The target is a STAS/SEC14 domain-containing protein from Arthrobacter.

Target sequence: MAIVTMTETGNVPEPSYEGITRIVLPAGATITGDMATAASAAVIKAADGGRRPLMLVISGVSSITREARTVYGGATVSTAIAVVGASPVDRVIGNFLLGGAAPACPNQFFCSEADALAWLERYLDEQ

Starting minibinder sequence: MSFLDEVKKYPNPSQLIKALEKNDKLYEKGPYMSPEERKLFYEVSEEIIKLNKEYKREKKKLAQ

Predicted starting complex, target first:
């Protein structure tokens, strides 16, 4: 289960995050099968039987295992997936993770959360 | 920031750029990747990750 709510501050959430599932993977880590399973479960739970746009933040993740790509299933409940990272390797890691699940939705890589949010807003109401 | 600008900061960026382009072209095929292409996609991805870790290690040594 994801331990992160849509907002951590208790303040008014950033308006562009409403309706969007946001998953952050730890910087410096290897994305393992356990981590991919947990991320998948969190995305599926947040969708609550429906579909929502997903922001997947992987900035600074060091690597990913073959098992992680095999077990990731969150793409099936996403209307679109924005992968956010800081480097070309972050893009490769994101593609590696999503390539194993053959996603049925648009996906795109971004270097900033702001650009990703703007892009994801297009998919909030597209059913 | 463009990926090309970031990659150009690395020594020998031509090799990394070619690998990144190959990885992207394979990923673009999505469900239409053959088993051989999917295996190659994973191998190229792992090679890129390894090269970047080695490069970052070397870059950190030079910055000291």

All structures and binding effects described here were computed, and none were measured.

With N23D installed, the binder was predicted to be far inferior to the starting design. Its Asn23, in helix 2, had only grazed the target's Val92, and the variant could not be placed reliably. A carboxylate beside that hydrophobic side chain may have been costly to desolvate.

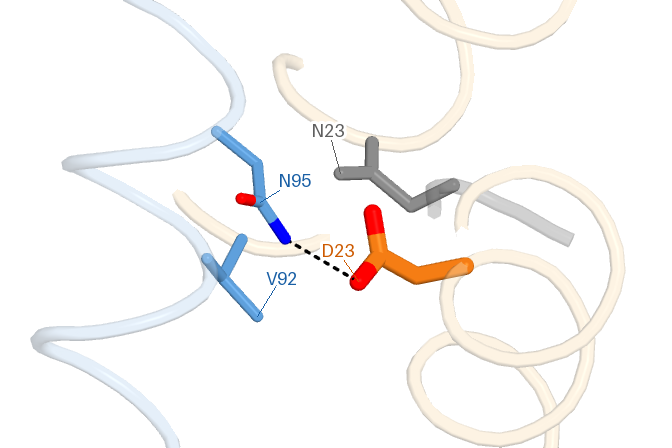
N23D near target Val92 and Asn95, with the old side chain gray, the new one orange and target residues blue. Here and below, any dashes link polar atoms that lie close in one sampled model; the text counts only contacts that most of the models share.

L20E was expected to weaken binding severely. The binder's Leu20, also in helix 2, had rested against the target's Pro88, and with glutamate no dependable pose emerged. A charge probably suited this nonpolar contact poorly.

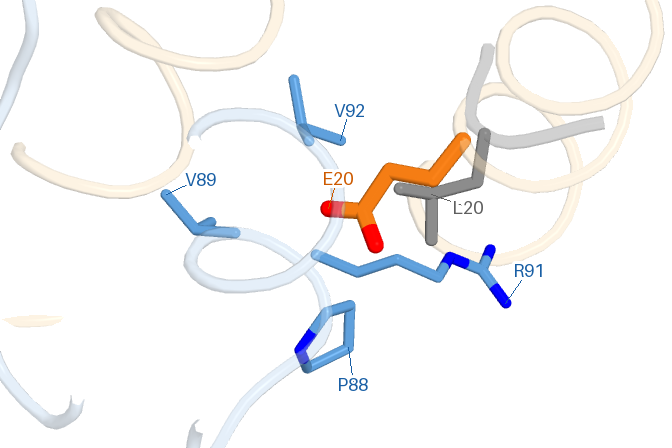
L20E, overlaid on the earlier pose, with target Pro88, Val89, Arg91 and Val92.

For F41S, predicted binding fell far below that of the incumbent, still the starting design. Phe41, in the binder's helix 3, had lain against the target's Asn95. Serine left the binding mode uncertain, perhaps because it offered so much less packing surface.

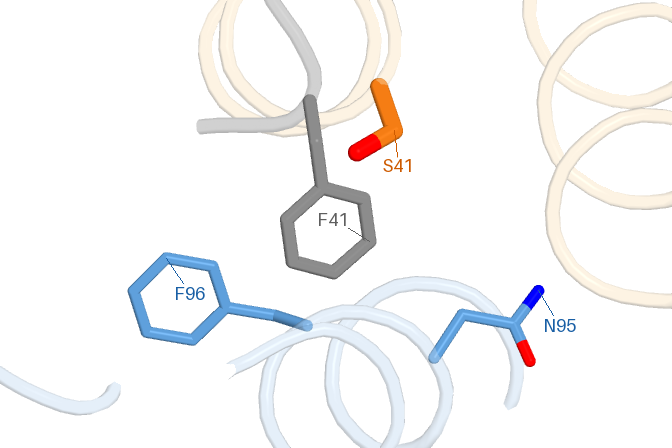
F41S with target Asn95 and Phe96.

P13I was a predicted loss for binding. Neither side chain at this binder loop position touched the target consistently, but the pose shifted. The binder's Phe3 left target Pro88 and Arg91, while its Leu20 reached Val89 and its Tyr42 reached Gly100. The proline may have helped by shaping the loop.

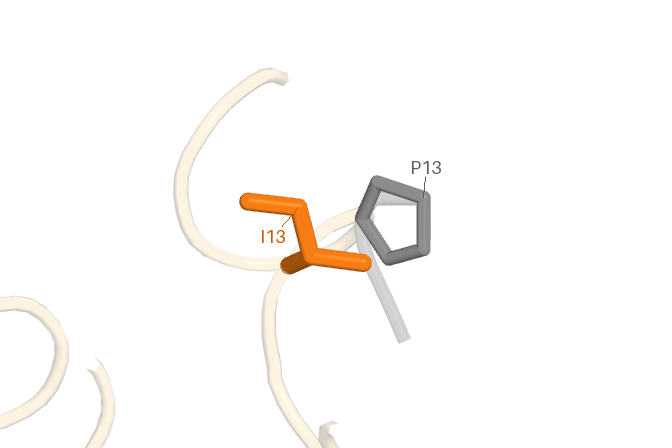
P13I, with the old binder overlaid on the new pose and no target residue close enough to draw.

With I48L, the binder appeared in the model to bind less tightly. Its Ile48, in helix 3, had contacted target Val89 and Val92, whereas the leucine variant had no trustworthy pose. Both residues are hydrophobic, so shape presumably mattered.

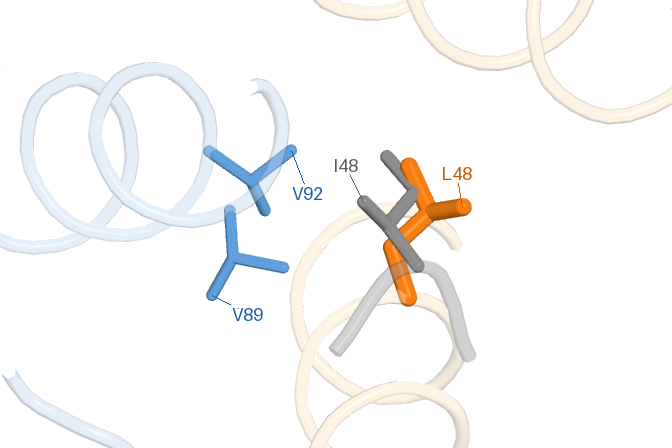
I48L with target Val89 and Val92.

R38P gave what was predicted to be an inferior binder. The binder's Arg38 had only brushed target Gly100, and the new complex was poorly defined. Proline, lacking a backbone amide hydrogen, may have disturbed helix 3.

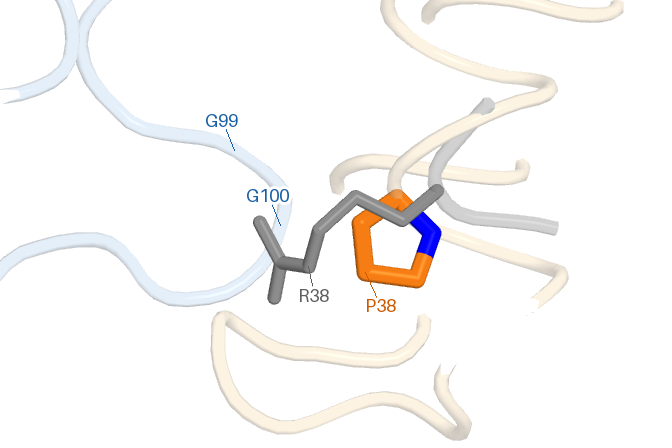
R38P with target Gly99 and Gly100.

N12Y was expected to improve binding greatly, and the variant became the incumbent. Asn12, in a binder loop, had made no lasting contact, but tyrosine settled against the target's Val89. The pose shifted, bringing binder Tyr10 onto target Ser87 and Pro88, and binder Tyr27 onto target Arg91. The ring probably helped enclose the exposed nonpolar patch at Pro88 and Val89.

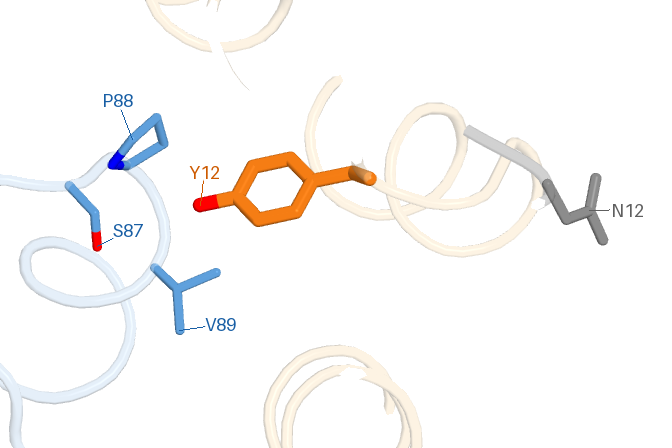
N12Y, with the old binder overlaid on the new pose, beside target Ser87, Pro88 and Val89.

With N23H added, predicted binding rose above the incumbent's, and the mutation was kept. Where the binder's asparagine had skimmed target Arg91 and Val92, histidine packed against Val92. Binder Lys56 also gained a hydrogen bond to the backbone of target Gly60. A larger, mostly neutral ring plausibly covered the valine better than asparagine or aspartate could.

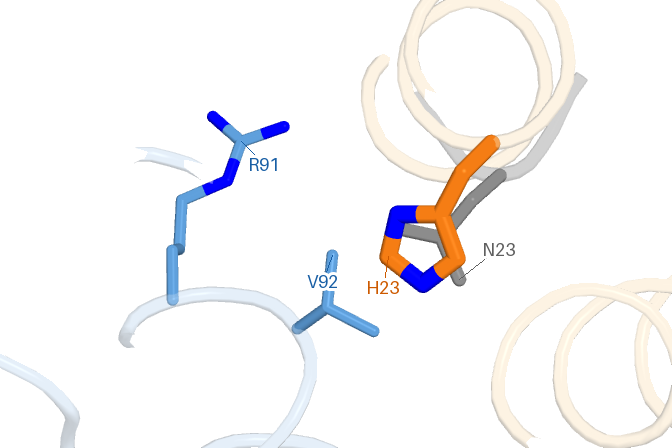
N23H with target Arg91 and Val92.

K60R was computed to be about binding-neutral and was not retained. Neither lysine nor arginine at this position in the binder's helix 3 engaged the target steadily, and the positive charge was conserved.

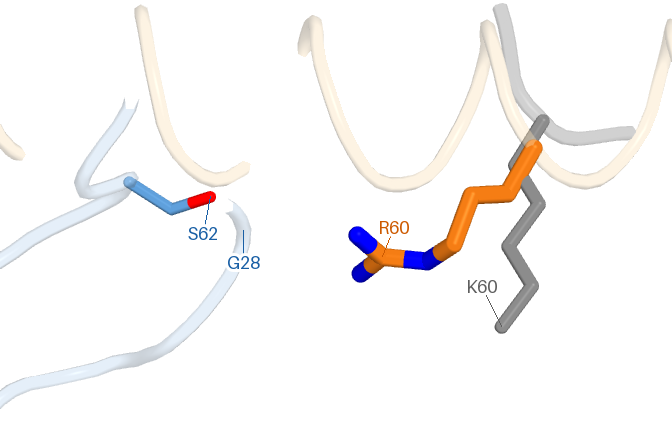
K60R with target Gly28 and Ser62.

With L20A, the modelled binder appeared to bind far less tightly. Its Leu20 had by now covered both target Pro88 and Val89, and alanine held neither. Binder His23, Tyr27 and Phe41 picked up target Asn95, but binder Asn52 and Lys56 lost their hydrogen bonds to the target backbone. Together with L20E, this suggested that the position needed hydrophobic bulk.

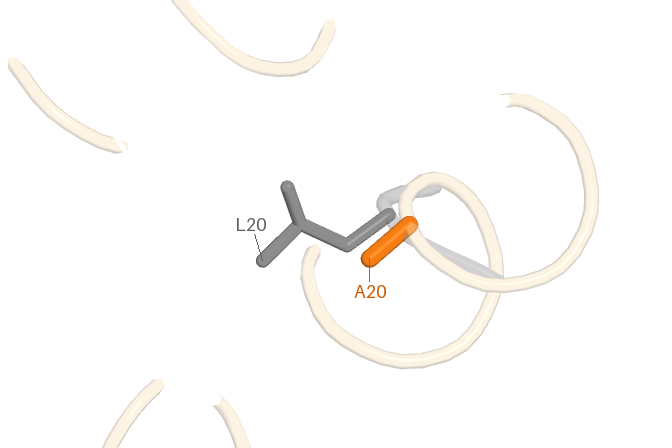
L20A, with the old binder overlaid on the new pose and no target residue within drawing range.

Y27N yielded an inferior binder in the prediction. Tyr27, in the binder's helix 2, had lain against target Arg91, and the shorter asparagine lost that contact. The salt bridge from binder Asp24 to Arg91 went too, as did binder Leu20's contact with target Pro88. The ring may have held the arginine in place for pairing.

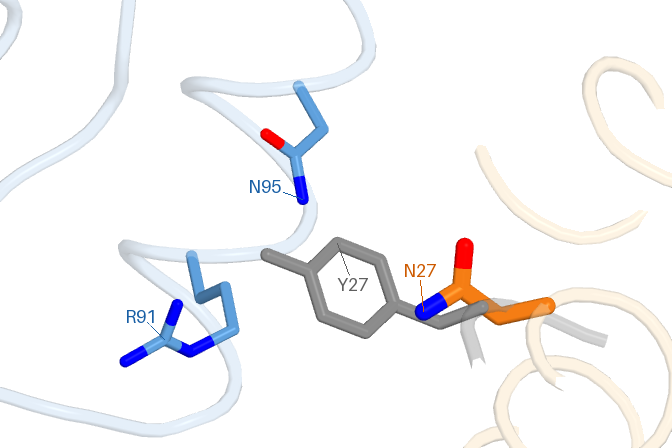
Y27N with target Arg91 and Asn95.

N52R was expected to weaken binding sharply. Asn52, in the binder's helix 3, had touched target Val89 and hydrogen-bonded to the Ser62 backbone. Arginine kept both interactions and added a hydrogen bond to the target's Val61 backbone and a salt bridge to its Asp90. Despite further gains elsewhere, binder Tyr12 lost target Pro88, and binder Leu20 lost both Pro88 and Val89. The long side chain seemed to gain polar contacts at the expense of hydrophobic packing.

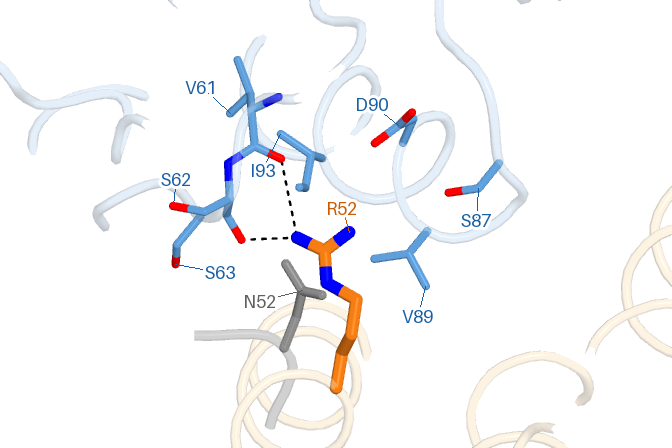
N52R with target Val61, Ser62, Ser63, Val89 and Asp90.

When E6L, F41Y and K56I were combined, predicted binding increased, and this variant became the incumbent. In helix 1, binder Leu6 sat against target Pro88, which glutamate had scarcely reached. Binder Tyr41 brushed target Asn95, where phenylalanine no longer made steady contact. Binder Ile56, in helix 3, traded lysine's hydrogen bond to target Gly60 for packing on Ser62. Elsewhere, binder Leu16 met target Val89, and binder Asn52 and Lys60 gained hydrogen bonds to the backbones of target Val61 and Gly28, respectively. Added nonpolar contact may have helped, but no single mutation could be credited.

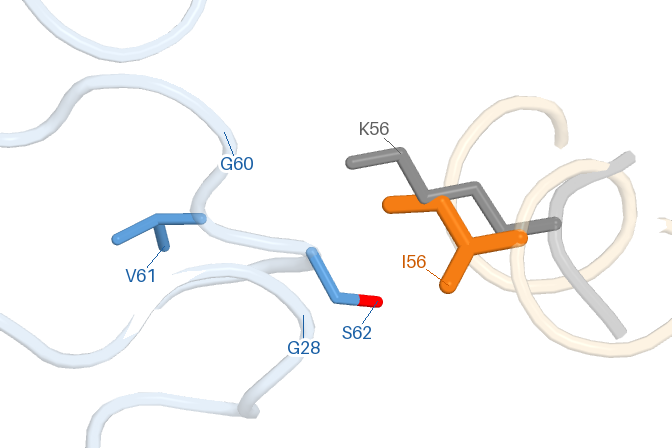
K56I with target Gly28, Gly60, Val61 and Ser62.

Together, Y10P, S45G and N52D were a large predicted loss for binding. Binder Pro10 gave up tyrosine's contacts with target Ser87 and Pro88, and Gly45 only skimmed the target's Phe96, on which serine had packed. Binder Asp52 still touched target Val89 but lost both backbone hydrogen bonds, plausibly because aspartate lacks a side-chain donor. Binder Tyr12, Leu16 and Leu20 all left Val89. The damage could not be apportioned among the mutations.

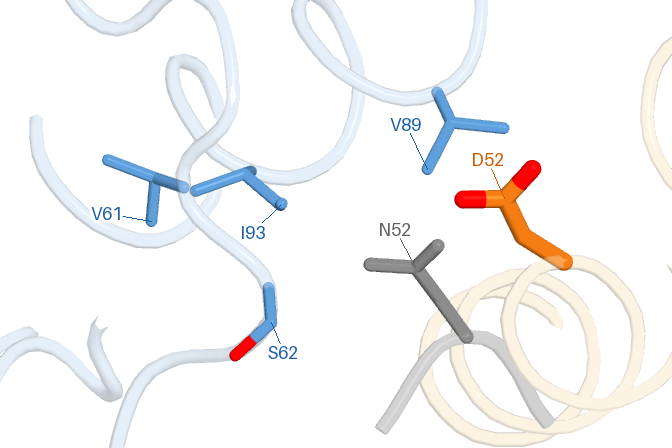
N52D with target Val61, Ser62, Val89 and Ile93.

With L6Y, S45G and K53F, the binder appeared in the calculation to bind much less tightly. Its Tyr6 kept target Pro88, added Ser87 and Cys111, and hydrogen-bonded to the Ala86 and Ser87 backbone. Binder Gly45 lost target Phe96, while Phe53, like the lysine before it, hardly engaged the target. Binder Tyr42 also left Phe96, and binder Leu16 and Asn52 lost target Val89 and Val61, respectively. Glycine may have loosened helix 3, although its effect was never isolated.

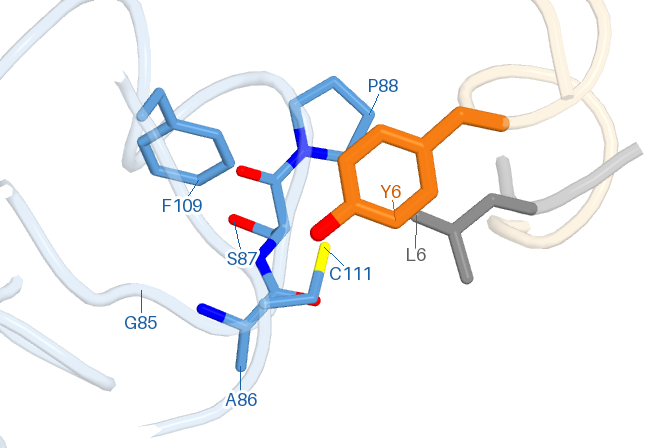
L6Y with target Ala86, Ser87, Pro88 and Cys111.

With I56L installed, the binder was predicted to be inferior. Leucine still lay against target Ser62, but three contacts that had arrived with Ile56 vanished: binder Leu16 with target Val89, Asn52 with Val61, and Lys60 with Gly28. Isoleucine's branching perhaps seated this end of helix 3 better.

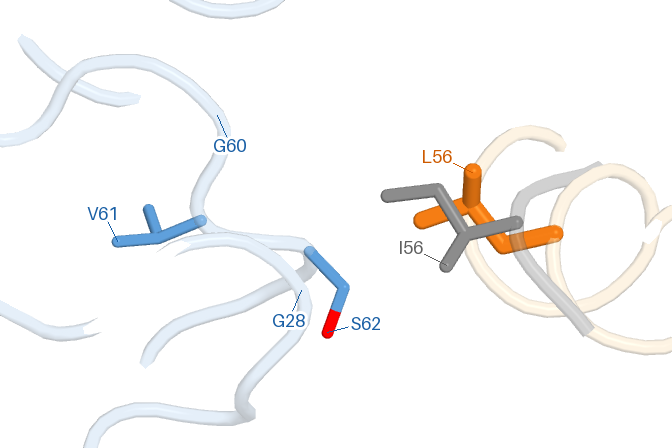
I56L with target Gly28, Gly60, Val61 and Ser62.

F3H, L6F and Y42T were jointly expected to weaken binding. Binder His3 lost phenylalanine's contacts with target Pro88 and Arg91, while Phe6 stayed on Pro88. Binder Thr42 only grazed target Phe96, where tyrosine had covered both Phe96 and Gly99. The binder's Asp24 and Tyr27 also released target Arg91. Removing large rings from both sides of the interface may have contributed, though the effects were entangled.

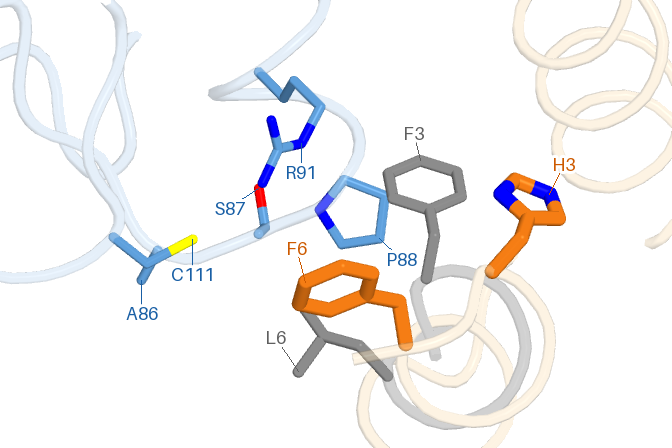
L6F and F3H with target Ala86, Ser87, Pro88, Arg91 and Cys111.

With L6F alone, predicted binding dropped far below the incumbent's. Phenylalanine extended leucine's contact with target Pro88 to Ser87 and Cys111, yet binder Asn52 and Lys60 lost their hydrogen bonds to target Val61 and Gly28. The ring may have nudged the binder out of register, consistent with the Val61 bond also disappearing in the Tyr6 variant. The contacts did not explain why the preceding step, which included L6F, cost less.

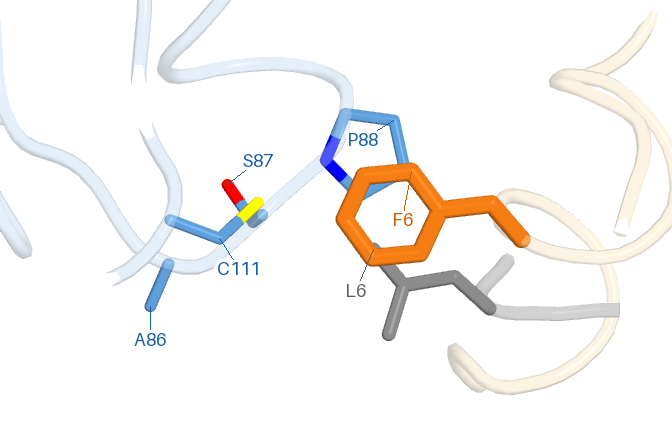
L6F with target Ala86, Ser87, Pro88 and Cys111.

The best design overall carried E6L, N12Y, N23H, F41Y and K56I. It was predicted to bind far better than the starting design, through a confidently modelled interface.

Final sequence: MSFLDLVKKYPYPSQLIKALEKHDKLYEKGPYMSPEERKLYYEVSEEIIKLNKEYIREKKKLAQ

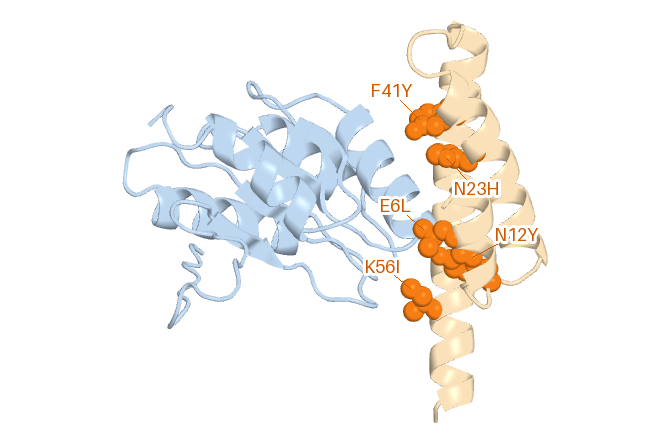
The final complex, with the target pale blue, the binder pale orange and the mutated side chains as orange spheres.

The predictions favored, above all, a close nonpolar enclosure of the target's Pro88 and Val89. The binder supplied it with Phe3, Leu6, Val7, Tyr10, Tyr12, Leu16 and Leu20, with an aromatic ring preferred at position 12 and leucine at 6 and 20. Along the target helix, Arg91 was well served by binder Asp24 and Tyr27, Val92 by binder His23 and Ile48, and Phe96 by binder Tyr42, Ser45, Glu46 and Ile49. At the target's Val61 and Ser62, the models favored a compact hydrogen-bond donor, binder Asn52, with isoleucine nearby at binder position 56.

They disfavored acidic residues at binder positions 20 and 23, small side chains at 20, 27 and 41, aromatics at 6 and arginine at 52. Removing Pro13, putting proline or glycine into helix 3, and swapping leucine for Ile48 or Ile56 also fared poorly, though glycine was tried only in combination. Extra contacts at one residue did not improve predicted binding when they came at the cost of the packing on Pro88 and Val89 or the hydrogen bonds to the target's backbone.